# Changing the interface of a nanobody against a Schlafen AlbA-2 protein

The target is a Schlafen AlbA-2 domain-containing protein from the Terrabacteria group, and the sequence shown may be a single domain of it. The site consists mainly of two loops, with a neighboring helix and strand.

Target sequence: MTLDEILSGESKNIEYKVELPKKSEKYMKTVIAFANTSGGNLIIGVDDKTGEVTGVDEKSVFQIMDSIADAVADSCEPQIIPDISFQSINDKCIVVVTIYPGMHRPYYLKNQGKQHGTYIRLGATSRPADSTKIRELEIEGSSF

Starting nanobody (VHH): EVQLVESGGGLVQAGGSLRLSCVASGIDYSMKWMAWYRQPPGNERDWVATINNGGTKYADSVKGRFTVSRDNAKNTLYLQMNSLEPEDTATYYCWDRVRDIWGQGTLVTVSS

This is the structural model for those sequences.
Amino acid sequence: MTLDEILSGESKNIEYKVELPKKSEKYMKTVIAFANTSGGNLIIGVDDKTGEVTGVDEKSVFQIMDSIADAVADSCEPQIIPDISFQSINDKCIVVVTIYPGMHRPYYLKNQGKQHGTYIRLGATSRPADSTKIRELEIEGSSF
Amino acid sequence: EVQLVESGGGLVQAGGSLRLSCVASGIDYSMKWMAWYRQPPGNERDWVATINNGGTKYADSVKGRFTVSRDNAKNTLYLQMNSLEPEDTATYYCWDRVRDIWGQGTLVTVSS
């Protein structure tokens, strides 16, 4: 991503976390929502309140990337394969998790099932999909 | 080159209101991620409020009293400050996060 894209603010395609949450469910809803909508980037190391680029510990960056990959593989149905990278901004390291629009919709959290674990992106928020939206996603996914 | 100029500061009684403005000048400028900070006398600069495409966010100390907004057609950022307290006395700065540029500040003094 370009610097201007990274710092454009939260949107339907961008979500920020100051640090990687210990509980993967706190960011996995957004991973699911991106796959079910138009894709997006989860950015770790930026404070969406203050605008500060806090970064992650450079010594931990690959561990953070591996943790995200493992959590996505374990939590999402169908499988989501993120593109995970890191970038340097003003001597701070940030992690960028790119989720592409999924072809086999709906995507959902395995442990909650399709009915309760399907999320979509509406504006800058990730929200549960209702029954009507789940049926729409099923139609989109059946075209493949 | 983009410059930010704050205005609207002054002396106000406790309980009063002020509206600060931050005008951006420059070719091909649009506001994206903007914030207000303040520096109380003798203290460090503190975050006050943010506005970006994700909406608005506020420091706990100003929630319910301050409102950040912007007029993109005029390239102007606003801070409406209501129910002012002496603790709100500070120099207020606007910040363009994307370009990493600051205004020169406008002084707000709240008297008891």

Residues are numbered sequentially along each chain, not by an antibody scheme. All structures and binding outcomes here are computed predictions, and none has been measured experimentally.

In the starting model, Trp33 of the binder's CDR1 lies against target Leu7, Gly9, Tyr16, Val46, Asp48 and Gly51. CDR2 reaches both the target loop around Glu10 and the one around Lys49, the framework also meets the latter, and CDR3 sits beside target Leu7 and Gly51. This design is the initial running best, and each candidate changes a binder residue in the running best of the moment.

## Arg97His

Arg97His, in CDR3, is predicted to bind far worse. The arginine rests against target Gly51 and hydrogen bonds to its backbone, whereas the histidine candidate cannot be placed reliably on the target. The shorter side chain may be unable to reach that backbone.

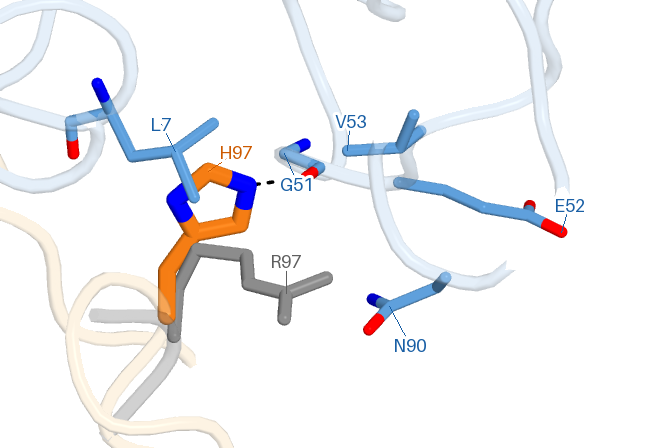
Arg97His near target Leu7, Gly51 and Val53, with the old side chain in gray, the new one in orange and target residues in blue. In every panel, a dashed line is a polar contact in that particular model; a bond that most other predictions lack is treated as absent in the text.

## Asn53Gln

Predicted affinity is higher with Asn53Gln in CDR2. Asparagine only grazes target Ser8 and Glu10. Glutamine, one methylene longer, settles against target Ser8 and Gly9 and hydrogen bonds to their backbones and the serine side chain. Extra reach probably explains the gain, and this candidate becomes the running best.

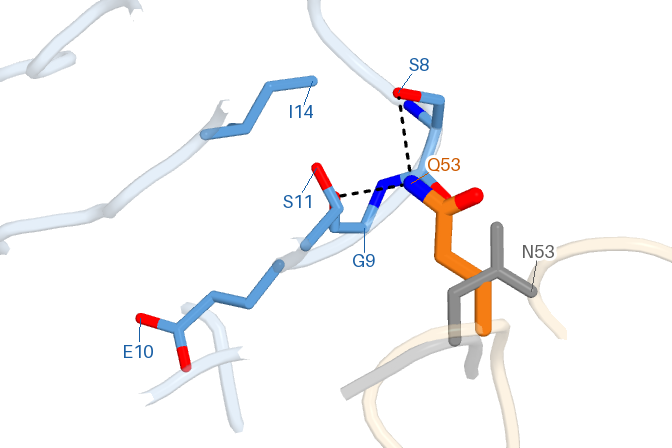
Asn53Gln beside target Ser8, Gly9 and Glu10.

## Gln53Val

The calculation disfavors Gln53Val. Valine leans on target Glu10 and Ser11, but its nonpolar side chain cannot replace the hydrogen bonds to Ser8 and Gly9. Binder Arg97 also loses a contact with target Leu7, and glutamine is retained.

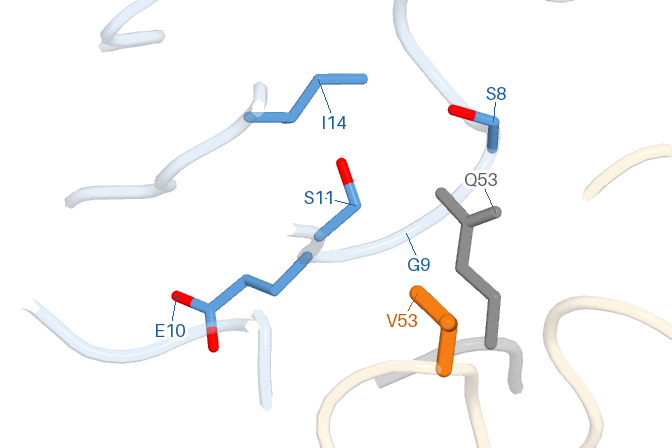
Gln53Val along the target loop from Ser8 to Ser11.

## Trp33Asp

With Trp33Asp in CDR1, predicted affinity is much lower. The indole spans target Leu7, Gly9, Tyr16, Asp48 and Gly51, and without it no dependable complex emerges. Aspartate presumably leaves much of this surface uncovered while bringing negative charge near target Asp48.

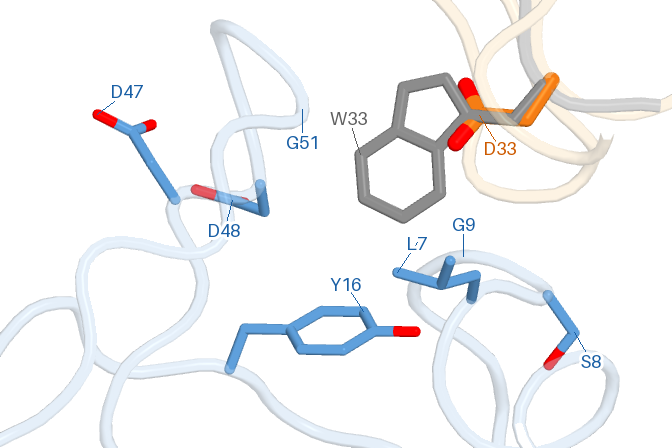
Trp33Asp laid onto the earlier pose, among target Leu7, Tyr16, Asp48 and Gly51.

## Thr50Ser

Thr50Ser, in CDR2, is predicted to bind worse. Serine keeps the hydrogen bond to the backbone of target Lys49, but contacts disappear elsewhere: binder Gln53 with the target Ser8 backbone, binder Lys57 packing against target Asp48, and binder Arg97 with target Leu7. Threonine's methyl group may help to seat the wider interface.

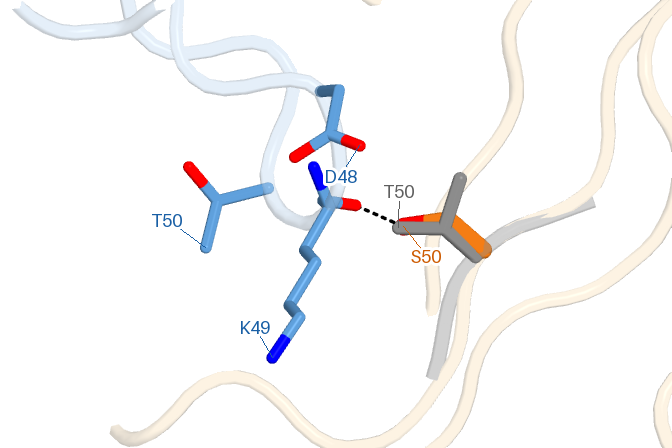
Thr50Ser facing target Asp48, Lys49 and Thr50.

## Val98Thr

Val98Thr, in CDR3, is strongly favored by the calculation. Valine scarcely reaches Asp4 and Leu7 in the target helix. Threonine fits against both and hydrogen bonds to the Leu7 backbone, suggesting that the benefit comes from a hydroxyl on a side chain of similar shape.

Neighboring contacts shift as well. Binder Lys32 and Trp33 now touch target Ser8, while binder Gln53 gives up its hydrogen bonds to the target Ser8 and Gly9 backbones and its packing against Gly9. The running best becomes Asn53Gln + Val98Thr.

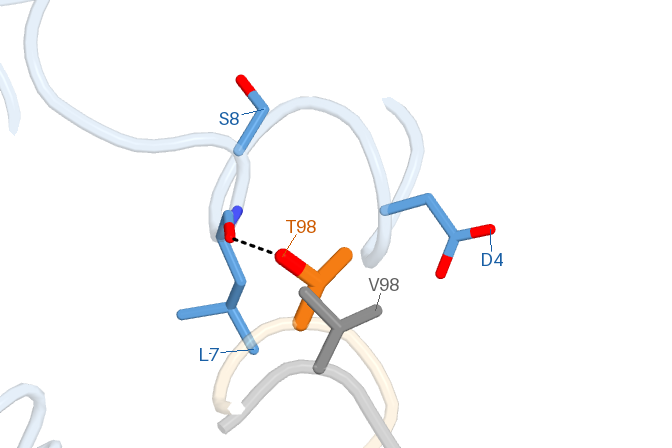
Val98Thr next to target Asp4, Leu7 and Ser8.

## Lys57Tyr

Predicted affinity falls sharply with Lys57Tyr in CDR2. Lysine forms salt bridges with target Glu10 and Asp48 and lies along Asp48 and Lys49. Tyrosine keeps only the Lys49 contact, so the likely cost is the missing positive charge between the acidic residues.

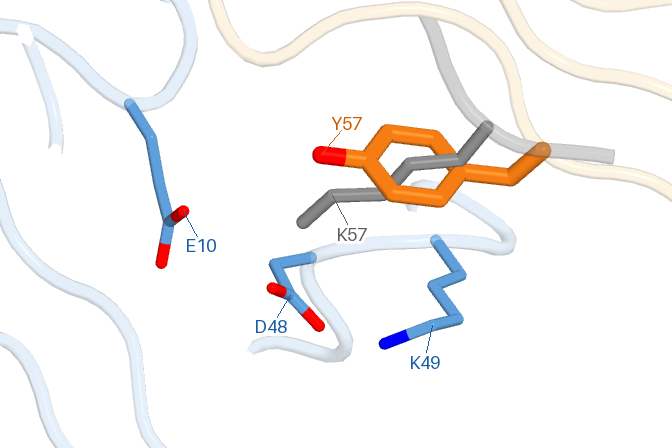
Lys57Tyr with target Glu10, Asp48 and Lys49.

## Thr50Tyr

The Thr50Tyr candidate is predicted to bind much worse. Threonine hydrogen bonds to the backbone of target Lys49, but with tyrosine the binder's position is uncertain. An aromatic ring is probably too bulky so close to the target loop.

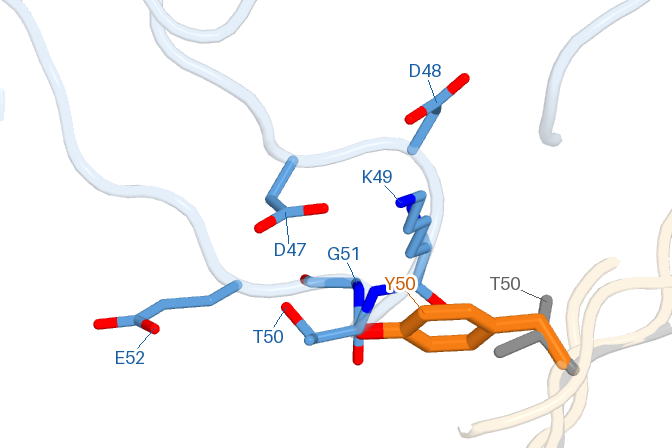
Thr50Tyr superimposed on the earlier pose, beside target Asp47 through Glu52.

## Arg97Lys

The calculation strongly disfavors Arg97Lys. In place of the complex in which arginine grips target Gly51, it yields no trustworthy arrangement. Because lysine is also positive, the shape and hydrogen bonding of the guanidinium group seem to matter beyond its charge.

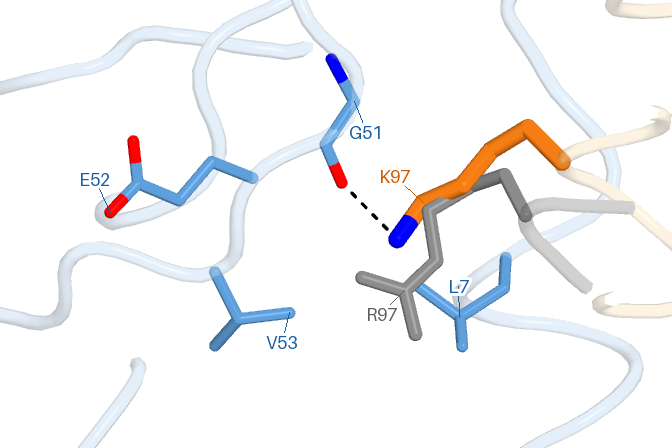
Arg97Lys near target Leu7, Gly51, Glu52 and Val53.

## Asn52Leu

Asn52Leu, in CDR2, gives a far lower predicted affinity. Asparagine sits against target Gly9, whereas leucine merely brushes Glu10 and Asp48. The backbone hydrogen bond between binder Gly54 and target Glu10 is lost, as are the contacts of binder Trp33 with target Ser8 and binder Thr98 with target Asp4. Leucine's branched, nonpolar end may push CDR2 out of position.

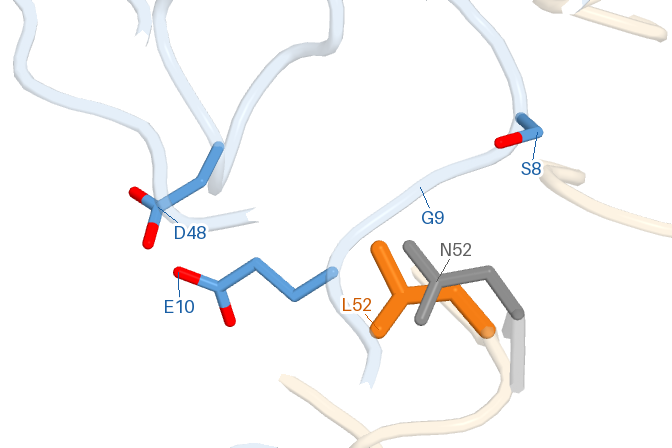
Asn52Leu among target Ser8, Gly9, Glu10 and Asp48.

## Arg97Tyr

With Arg97Tyr, the nanobody is predicted to bind far worse. The modelled complex is too uncertain for contacts to be assigned. Tyrosine can donate a hydrogen bond, but its rigid ring may not deliver it to the target Gly51 backbone as flexible arginine does.

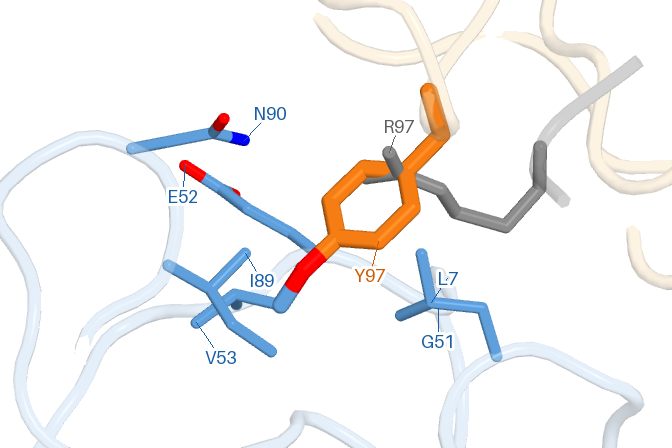
Arg97Tyr with target Leu7, Gly51, Val53 and Asn90.

## Arg97Trp

Arg97Trp is heavily disfavored by the calculation. The candidate finds no convincing placement, so nothing can be seen to replace arginine's hold on target Gly51. A large aromatic surface appears to be a poor substitute here.

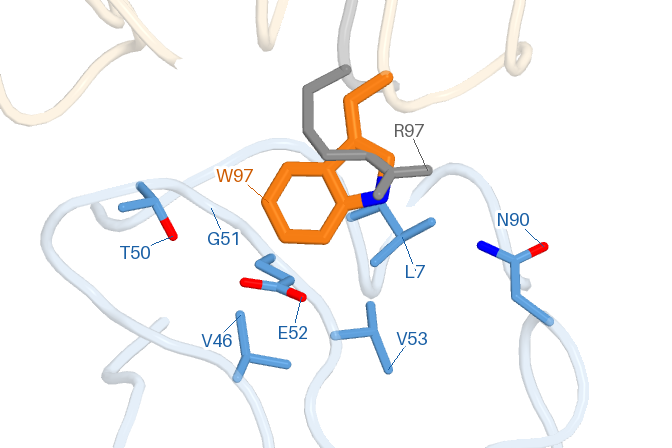
Arg97Trp near target Leu7, Val46, Gly51 and Val53.

## Thr50Pro

Predicted affinity is much lower for Thr50Pro, and its binding geometry is unresolved. Proline has neither a hydroxyl nor a backbone NH to donate to the target Lys49 backbone, threonine's partner. Its ring could also distort the start of CDR2.

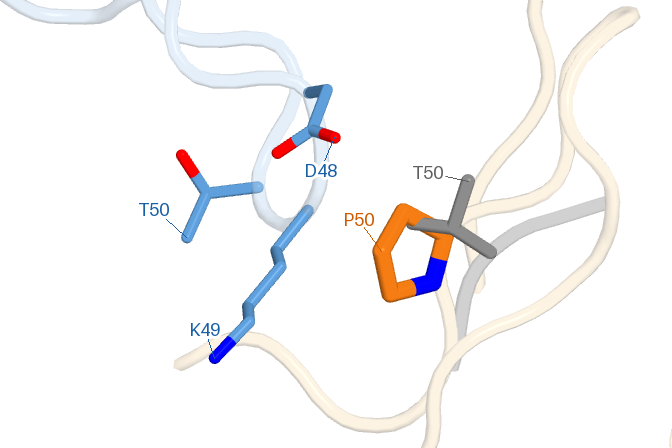
Thr50Pro placed on the earlier pose, facing target Asp48, Lys49 and Thr50.

## Gln53Asn

Gln53Asn, which restores the starting residue, leaves predicted affinity essentially unchanged. In the running best, glutamine now only rests against target Ser11, and asparagine makes a glancing contact with Glu10. Glutamine's earlier advantage seems to have faded along with its hydrogen bonds after Val98Thr, so the value of a change can depend on its background. The running best keeps Gln53.

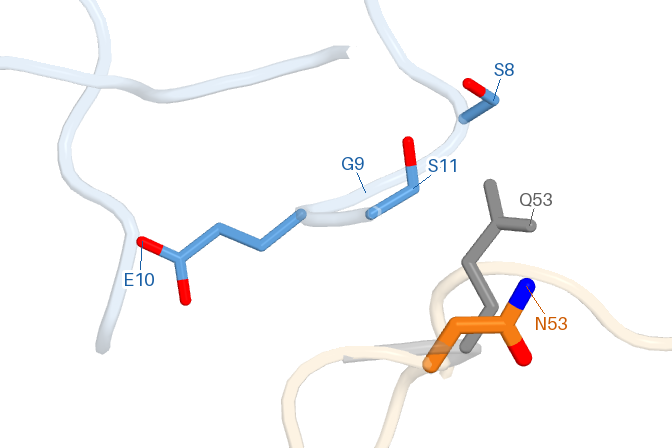
Gln53Asn beside target Ser8, Gly9, Glu10 and Ser11.

## Arg97Val

Arg97Val is predicted to bind worse. Valine still touches target Gly51 but lacks the hydrogen bond to its backbone, which plausibly accounts for the loss. The contacts do not explain why it costs less than histidine, lysine, tyrosine or tryptophan.

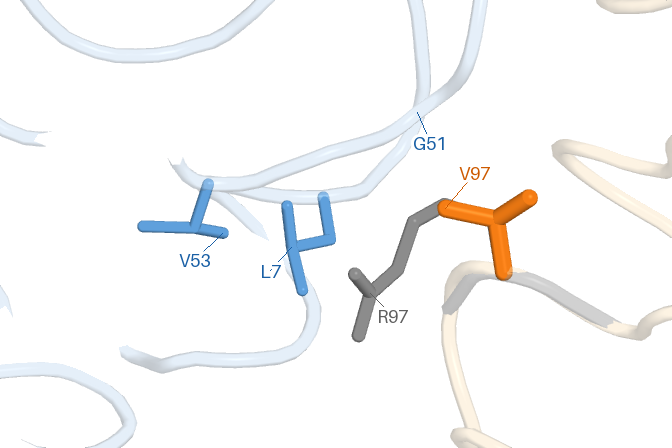
Arg97Val next to target Leu7, Gly51 and Val53.

## Thr98Lys

Thr98Lys lowers predicted affinity greatly. Lysine touches target Asp4 without forming a salt bridge, and it loses both the packing and the backbone hydrogen bond at Leu7. Binder Lys32 and Trp33 also part from target Ser8. A short polar side chain apparently suits this spot better than a long cation, despite the nearby acid.

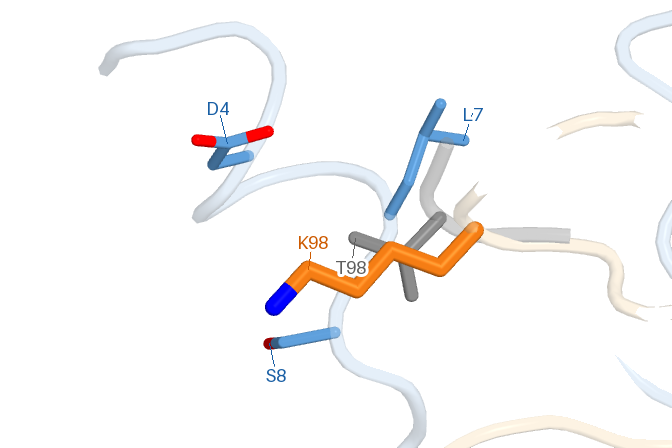
Thr98Lys with target Asp4, Leu7 and Ser8.

## Asn52Met

The Asn52Met candidate is predicted to bind about as well as the running best. Methionine preserves the contact with target Gly9 and extends to Glu10 and Asp48. Its unbranched chain may adapt where leucine cannot, but the added contacts bring no clear gain, and binder Asn52 stays.

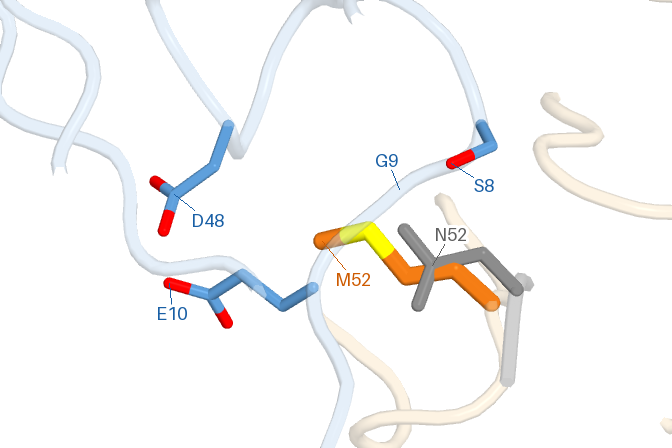
Asn52Met among target Ser8, Gly9, Glu10 and Asp48.

## Asn53Gln + Val98Thr

The best design overall carries Asn53Gln + Val98Thr. It is predicted to bind far better than the starting nanobody, and its interface is modelled with confidence. Since reversing Asn53Gln makes little difference, Val98Thr appears to supply most of the final advantage.

Final sequence: EVQLVESGGGLVQAGGSLRLSCVASGIDYSMKWMAWYRQPPGNERDWVATINQGGTKYADSVKGRFTVSRDNAKNTLYLQMNSLEPEDTATYYCWDRTRDIWGQGTLVTVSS

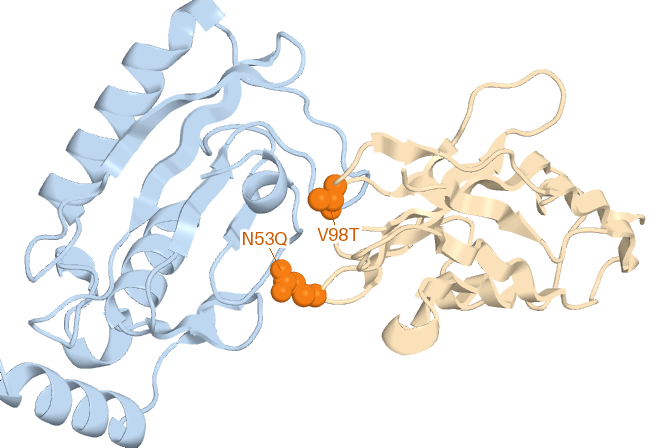
The whole final complex, with the target in pale blue, the binder in pale orange and the side chains from Asn53Gln + Val98Thr as orange spheres.

## What this target wants from a binder

The predictions favor a broad aromatic contact surrounded by hydrogen bonds to the target's backbone. Binder Trp33 supplies the aromatic surface, and Lys57 places a positive charge between target Glu10 and Asp48. Binder Thr50, Arg97 and Thr98 hydrogen bond to the backbones of target Lys49, Gly51 and Leu7, respectively. Among the residues tried, compact, hydroxyl-bearing threonine is preferred at positions 50 and 98, and arginine at 97. Binder Tyr37, Trp47 and Gly54 add further backbone hydrogen bonds, and Lys32 and Trp95 add packing, although no candidate tests them.

There is some freedom at binder position 52, which accepts asparagine or methionine, and at 53, which accepts glutamine or asparagine once Thr98 is present. The calculation disfavors aspartate at 33, tyrosine at 57, leucine at 52, valine at 53, and valine or lysine at 98. It also disfavors every replacement tried for Thr50 and Arg97, including the seemingly conservative serine and lysine.